# A minibinder for L-threonylcarbamoyladenylate synthase

The target was L-threonylcarbamoyladenylate synthase from a Candidatus Woesearchaeota archaeon. Its binding site combined a hydrophobic patch on β-strands with surrounding loops and several arginines.

Target sequence: MRCTKENLLEDENLQDLLCENVFIYPTDTIYGLGCDATNDVLVKKIREIKERDERPFSIIAPSKEWIREHCIIPDEGEEWLARLPGPFTLILKLKKPELAAVTTGIGTIGVRIPHNWFSAIVADLGFPVVTTSVNRSGEPHMTSLADLPPRIERQVALVIDDGPLLGRPSTIVRLDLDEVEIISR

The starting binder had 63 residues: MKFTDKQLKIIKDALNSGDYDWIAAAIYSAMGKDDEKKVDELVVDANGDDDVDEFIEYLKQYQ

In silico complex, binder last:
């Protein structure tokens, strides 16, 4: 099922679908394929949709408080955390061995709070949302629903249409190393 | 275009992460802005390639 931003904001039944399903949603860069990151069954379904991609996924955090609660924040990381929401992915060590279906058991995780209206929806949901590109091997990432393969659309409960996206990658800030490493365009 | 060993390590870490934004950032950072079309093609190839070691070996031809 496809809906608009306005449809999703005005209909609690559509928002309820996000709690127990896989969905496609807009970020400030590209469309993401997502689910509740704490739900191992849904995370496994995403890996099946992506044809068994075994690499880690990143997440959209519901709040900065969530990030502080679950991640080790080095002193240098506090200034980066303060700049969220924004076009940054923070690579952080987890305090505990959690979200293993997402991280594939490695002790780090990529975390975002995009500067995009959907981040407010994630905040209301109160759980971290998986973020990964909507693509098959060898195909471009998706910045427009015109590029959405029907076989992927049939496997998700909701497609949130926000039109064409800008498609610029976020800046990567590695806070999991001895020194901060910034990777940007 | 030439890649340093440091640039290849950054790209390899990005490829192992599976994160589109990380992969794109790593490749754009290494190649600069001079051939945006070629960079875009490499980002697509890198994001779709599930053999990280093979892709890194391919990039070594540019060292």
């Amino acid at each position: 099922m496809r809906c608009t931003k306005e449809n999703l904001l005005e209909d609690e039944n559509l928002q309820d679908l996000l709690c127990e399903n896989v969905f496609i949603y807009p970020t400030d860069t590209i469309y993401g394929l997502g689910c509740d990151a704490t739900n191992d069954v849904l995370v496994k379904k995403i890996r099946e949709i992506k044809e068994r991609d075994e690499r880690p996924f990143s997440i959209i955090a519901p709040s900065k408080e969530w990030i502080r609660e679950h991640c080790i924040i080095p002193d240098e990381g506090e200034e980066w955390l303060a700049r969220l929401p924004g076009p940054f992915t923070l690579i952080l060590k987890l305090k505990k061995p959690e979200l293993a279906a997402v991280t594939t058991g490695i002790g780090t995780i990529g975390v975002r709070i995009p500067h995009n209206w959907f981040s407010a929806i994630v905040a209301d949901l109160g759980f971290p949302v998986v973020t990964t590109s909507v693509n098959r091997s060898g195909e471009p990432h998706m910045t427009s629903l015109a590029d959405l393969p029907p076989r992927i659309e049939r496997q998700v409960a909701l497609v949130i249409d926000d039109g064409p996206l800008l498609g610029r990658p976020s800046t990567i800030v590695r806070l999991d190393l001895d020194e901060v490493e910034i990777i940007s365009r | 275009m030439k890649f340093t060993d440091k640039q290849l390590k950054i790209i390899k870490d990005a490829l192992n992460s599976g994160d589109y934004d990380w992969i794109a950032a790593a490749i754009y950072s290494a190649m600069g802005k001079d051939d945006e079309k070629k960079v875009d093609e490499l980002v697509v190839d890198a994001n779709g390639d599930d053999d990280v070691d093979e892709f890194i070996e391919y990039l070594k031809q540019y060292q």

Binder helix 2 lay against the strand patch (target Ile91, Ile172 and Ile183) and reached target Arg112. Helix 1 contacted target Arg55, Arg174 and Ile183, while helix 3 met target Arg185 and the loop from Ser137 to Pro140. All structures and binding changes described here were computed, not measured.

## Helix 2 and the strand patch

The first mutant, W22Y with D49S, was predicted to bind far more avidly than the starting design. Binder Trp22 had rested against target Ile91, Ile172 and Arg174, whereas the smaller tyrosine settled against Ile172 and Ile183. The hydrogen bond from binder Asp21 to target Ser170 moved to that residue's backbone. In a binder loop, Asp49 had grazed target Arg55 and Ser137, and serine grazed only Arg55. A single ring may have fitted the patch better, although the two edits were not separated. Both were carried forward.

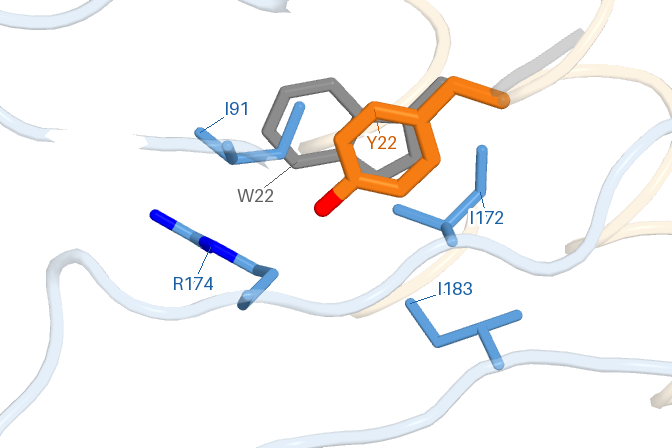
W22Y among target Ile91, Ile172, Arg174 and Ile183, with the old side chain gray, the new one orange and target residues blue. The close-ups each come from a single predicted structure, whose polar contacts are dashed; a bond that most other predictions lack is treated as absent in the text.

With D21Y and S29D installed, the binder was expected to be far inferior to the best design so far. Binder Asp21 had formed a salt bridge with target Arg112 and hydrogen bonds with Thr29 and the Ser170 backbone. The mutant could not be placed reliably. Tyrosine would remove the charge from that network, while aspartate at binder position 29 would add one near hydrophobic target Ile183. Either could have hurt.

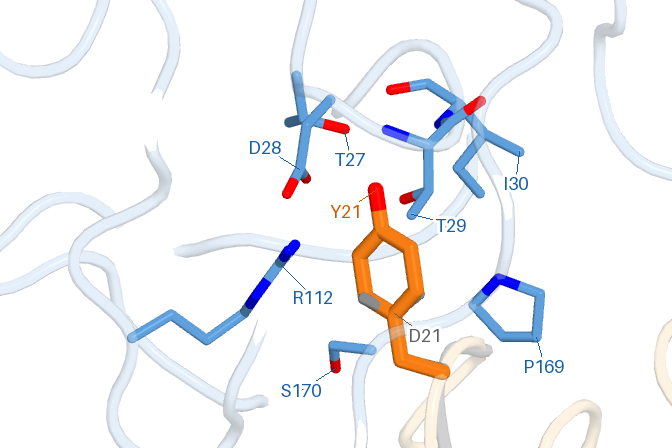
D21Y, overlaid on the earlier design's pose, near target Thr29, Arg112 and Ser170.

Carrying K33G and D50P, the binder was modelled as about equal to the best design so far. Binder position 33 made no lasting target contact as lysine or glycine. Binder Asp50 had leaned on target Gly138, whereas proline met target Asp53 and Ser137, and binder Asn47 gained a backbone hydrogen bond to target Arg55. These rearranged contacts brought no apparent advantage, and neither edit was kept.

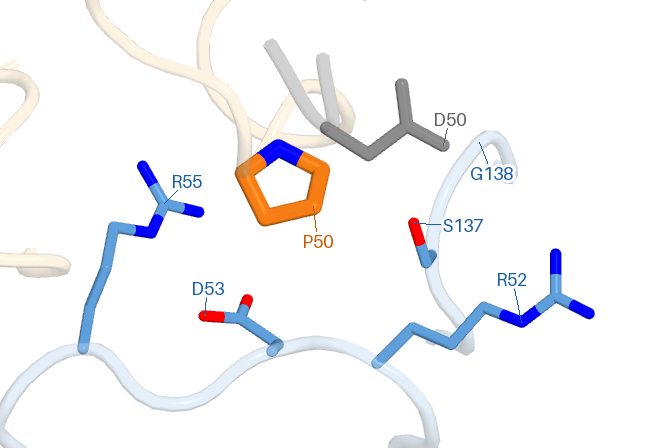
D50P beside target Asp53, Arg55, Ser137 and Gly138.

The mutant combining A26F and Y28Q was predicted to lower affinity sharply. Binder Ala26 had only brushed target Ile183, while binder Tyr28 had lain against target Pro169 and Arg185. No dependable arrangement emerged for the mutant. Glutamine lacks the broad face that an aromatic ring offers to proline and arginine, and phenylalanine may have been too large for position 26.

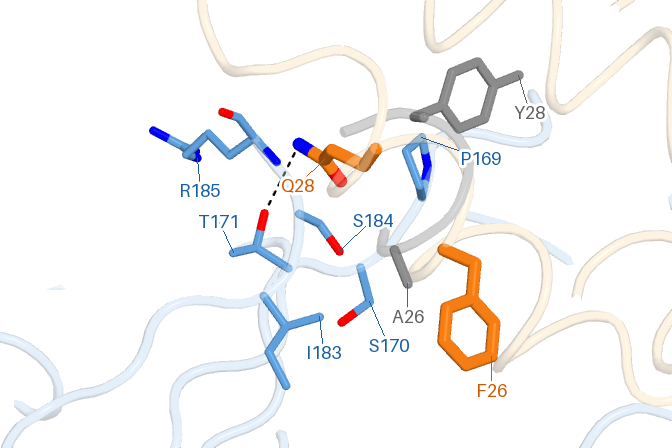
Y28Q and A26F with target Pro169, Ile183 and Arg185.

When L15E and A26F were introduced, the computed complex was far weaker, and its geometry was uncertain. Binder Leu15 had hydrogen-bonded to target Arg55 through its backbone, which glutamate could also do in principle, so that contact did not explain the loss. The recurrence of A26F cast suspicion on bulk near target Ile183, but it was never tested alone.

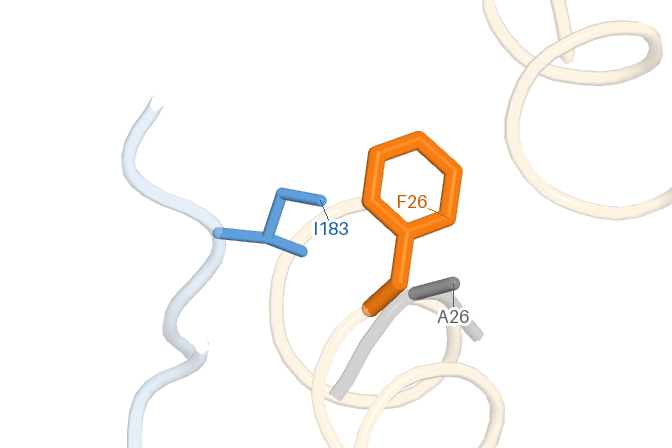
A26F beside target Ile183, overlaid on the earlier design's pose.

A25W with N47W was computationally classed as strongly affinity-reducing. Binder Ala25 had sat against target Ile183, and binder Asn47 had hydrogen-bonded to target Ser133. The mutant had no convincing placement. An alanine already touching the target often leaves little spare room, so tryptophan may have pushed helix 2 away. The other tryptophan may have disrupted the polar contact on helix 3.

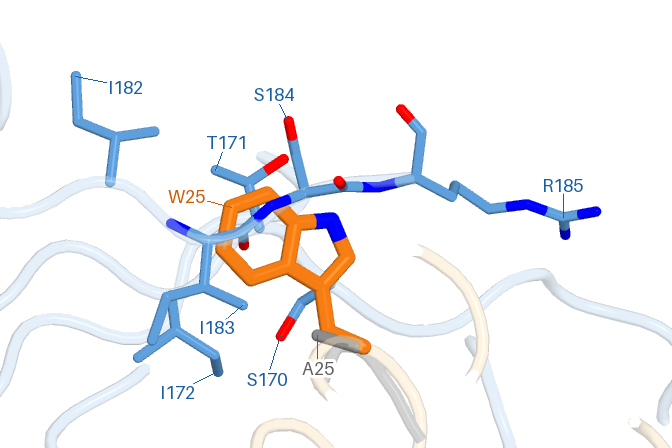
A25W, overlaid on the earlier design's pose, near target Ile172 and Ile183.

## Helix 2 and the charged residues around it

The D21E and E36I mutant was predicted to bind about as well as the best design so far. Like aspartate, binder Glu21 paired with target Arg112 and hydrogen-bonded to Thr29 and the Ser170 backbone. It added a bond to the Ser170 side chain but approached the like charge of target Asp28. Isoleucine at binder position 36 lost the salt bridge to target Arg185. Elsewhere, binder Ala25 gained contact with target Ile172, and binder Asp50 a hydrogen bond to target Ser137. Gains and losses may have cancelled, and neither edit was retained.

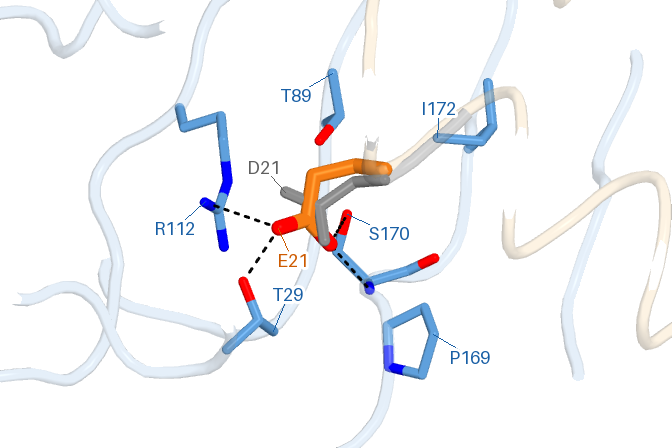
D21E with target Thr29, Arg112 and Ser170.

With Y20E and E36K installed, the design was modelled as a far inferior binder. Binder Tyr20 had nestled against target Ile30 and His141. Glutamate kept the His141 contact, formed salt bridges with target Lys50 and Arg52, and hydrogen-bonded to Ser133, while binder Lys36 lost hold of target Arg185. The whole binder shifted: its Asp13 and Tyr22 gained contacts with target Arg174, but its Ile10, Leu15 and Asp21 lost interactions with target Ile183, Arg55 and Thr29, respectively. The new salt bridges apparently could not make up for what was lost.

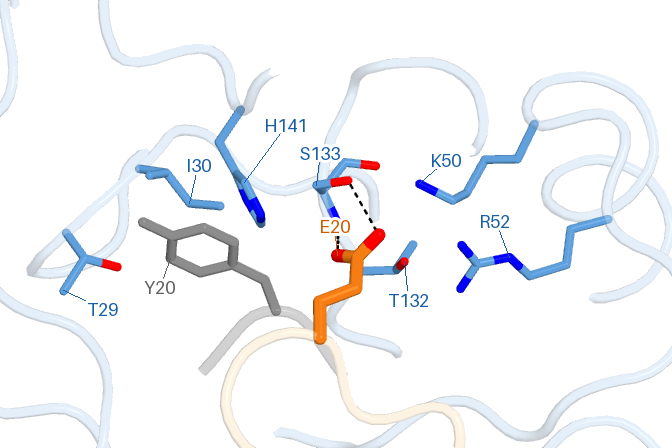
Y20E among target Ile30, Lys50, Arg52, Ser133 and His141.

Carrying A25E and S49M, the binder was expected to be much weaker than the best design so far. Its position on the target was unresolved. Glutamate in place of binder Ala25 would press a larger, charged group against target Ile183, plausibly causing crowding and a cost in shedding water. Binder Ser49 had only skimmed target Arg55, but a contribution from methionine could not be excluded.

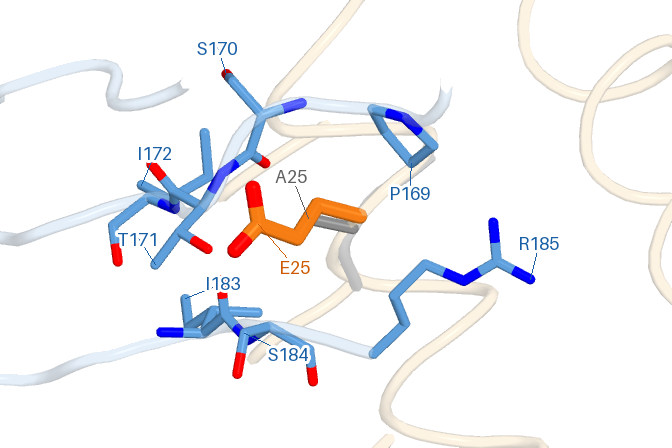
A25E near target Ile172, Ile183 and Arg185, overlaid on the earlier design's pose.

The pair G18E and Y22M was predicted to lower affinity greatly, and yielded no trustworthy complex. Binder Gly18 had lightly touched target Arg55 and Pro56 from a loop, where glycine can allow backbone angles that other residues resist. Methionine kept binder position 22 hydrophobic but removed the rigid ring that had met target Ile172 and Ile183. Loop strain, poorer packing or both could have been responsible.

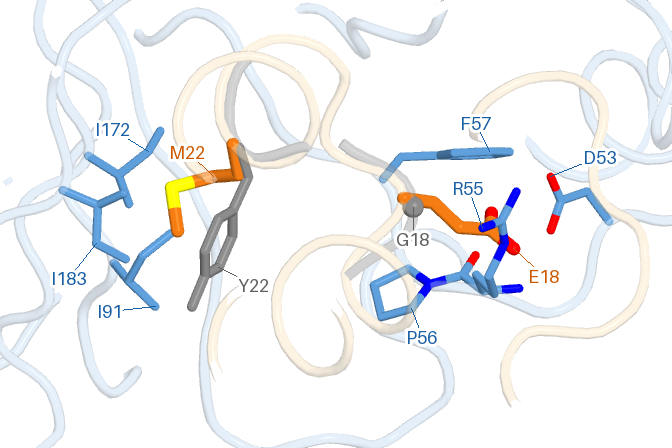
G18E and Y22M, overlaid on the earlier design's pose, with target Arg55, Pro56, Ile172 and Ile183.

When K33E and E36Q were introduced, the modelled complex was much weaker and had no well-defined arrangement. Glutamine could not preserve the salt bridge from binder Glu36 to target Arg185, yet the E36I mutant had lost it without net harm. Binder Lys33 had made no persistent target contact. The contacts therefore did not explain so large a decline.

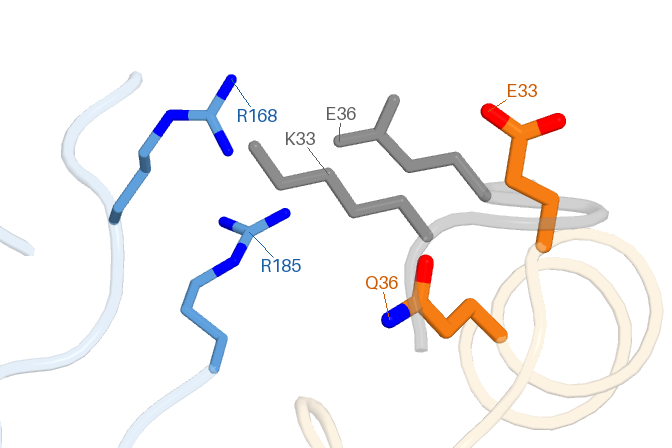
E36Q and K33E with target Arg168 and Arg185, overlaid on the earlier design's pose.

## The loop around target Gly138 and the nonpolar contacts

The K33G and G48A mutant was predicted to bind more avidly than the best design so far. Binder Gly48 had made backbone-to-backbone hydrogen bonds with target Gly138 and Glu139. Alanine kept the bond to Gly138 and packed against both residues, while binder position 33 still had no steady partner. The added methyl group may have filled a small gap and stabilized helix 3, since alanine favors helices more than glycine does. G48A was not tested alone, however, so the gain belonged to the pair. Both edits were carried forward.

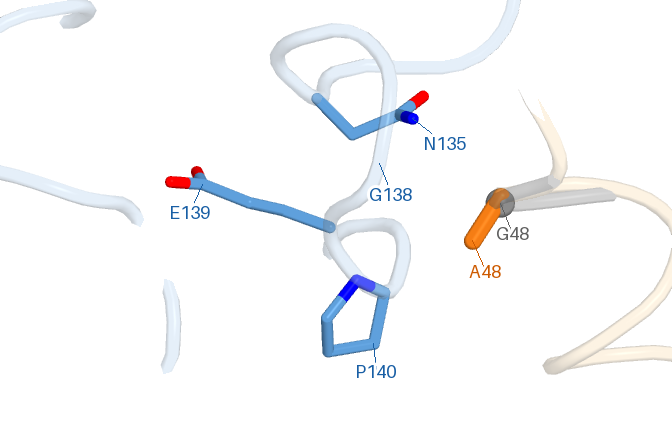
G48A beside target Asn135, Gly138, Glu139 and Pro140.

With Y20E and E36K installed on this updated design, the binder was again predicted to be far inferior. This time it could not be positioned with confidence. The edits removed the binder ring that had covered target Ile30 and His141, and turned the partner of target Arg185 into a like charge. Lost packing and repulsion were both plausible causes.

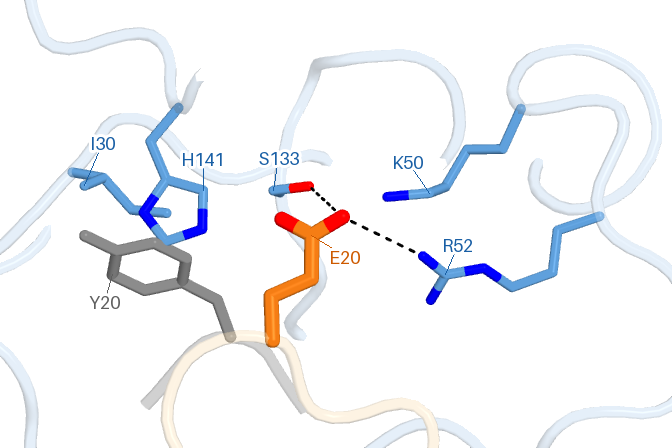
Y20E with target Ile30, Lys50, Arg52, Ser133 and His141.

Carrying Y22I and A48Y, the binder was computed to be far weaker than the best design so far, and no reliable structure emerged. Before these edits, binder Tyr22 had spanned target Ile91, Ile172 and Ile183, a reach that the shorter, branched isoleucine might not match. At binder position 48, the space beside target Gly138 and Glu139 may have admitted a methyl group but not a ring.

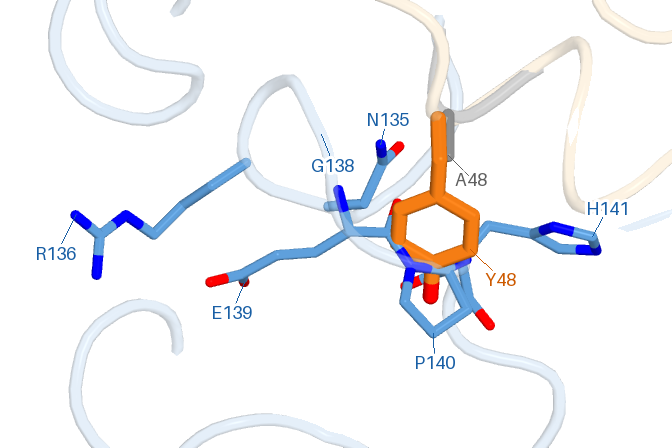
A48Y, overlaid on the earlier design's pose, near target Gly138, Glu139 and Pro140.

For I10L with A26M, the prediction was a large reduction in affinity, with the binder's placement left uncertain. Binder Ile10 had rested on target Ile183, which binder Ala26 only just reached. Leucine changed the branching at one position and methionine added bulk at the other. Crowding at position 26 would agree with both A26F mutants, although I10L might also have mattered.

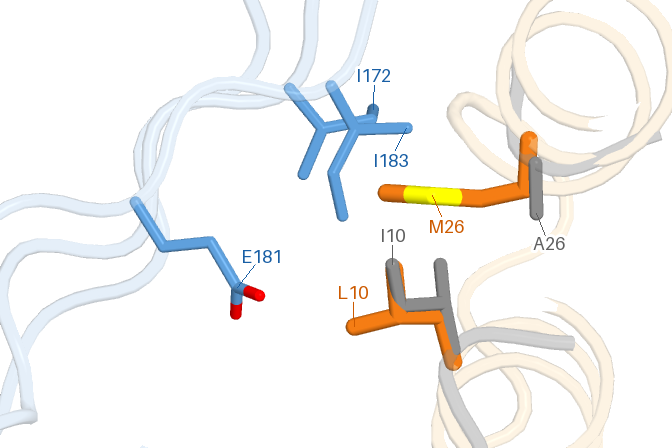
I10L and A26M with target Ile172, Glu181 and Ile183, overlaid on the earlier design's pose.

## The whole interface

The best design overall carried W22Y, K33G, G48A and D49S. It was predicted to bind far better than the start, with a confidently modelled interface.

Final sequence: MKFTDKQLKIIKDALNSGDYDYIAAAIYSAMGGDDEKKVDELVVDANASDDVDEFIEYLKQYQ

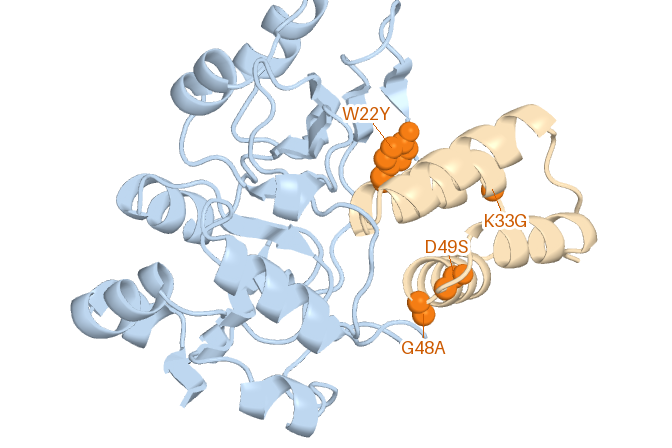
The final complex, with the target pale blue, the binder pale orange and side chains that differ from the start as orange spheres.

Because edits came in pairs, the preferences of individual positions remained inferences. Over the target's isoleucine patch, the predictions favored binder Tyr22, supported by Ile10 and small alanines at positions 25 and 26. They favored aromatic rings at binder position 20, against target Ile30 and His141, and at position 28, against target Pro169 and Arg185. Binder position 21 suited a carboxylate, aspartate or glutamate, facing target Arg112, and position 48 suited alanine against the target's Gly138 loop.

Salt bridges from binder Asp13 to target Arg174 and from binder Glu36 to target Arg185 accompanied this core, although the first was never edited and the second was dispensable in one mutant. The predictions favored avoiding bulk at binder positions 25, 26 and 48, charge against the hydrophobic patch, lysine at position 36, and loss of the interface tyrosines or the acid at position 21.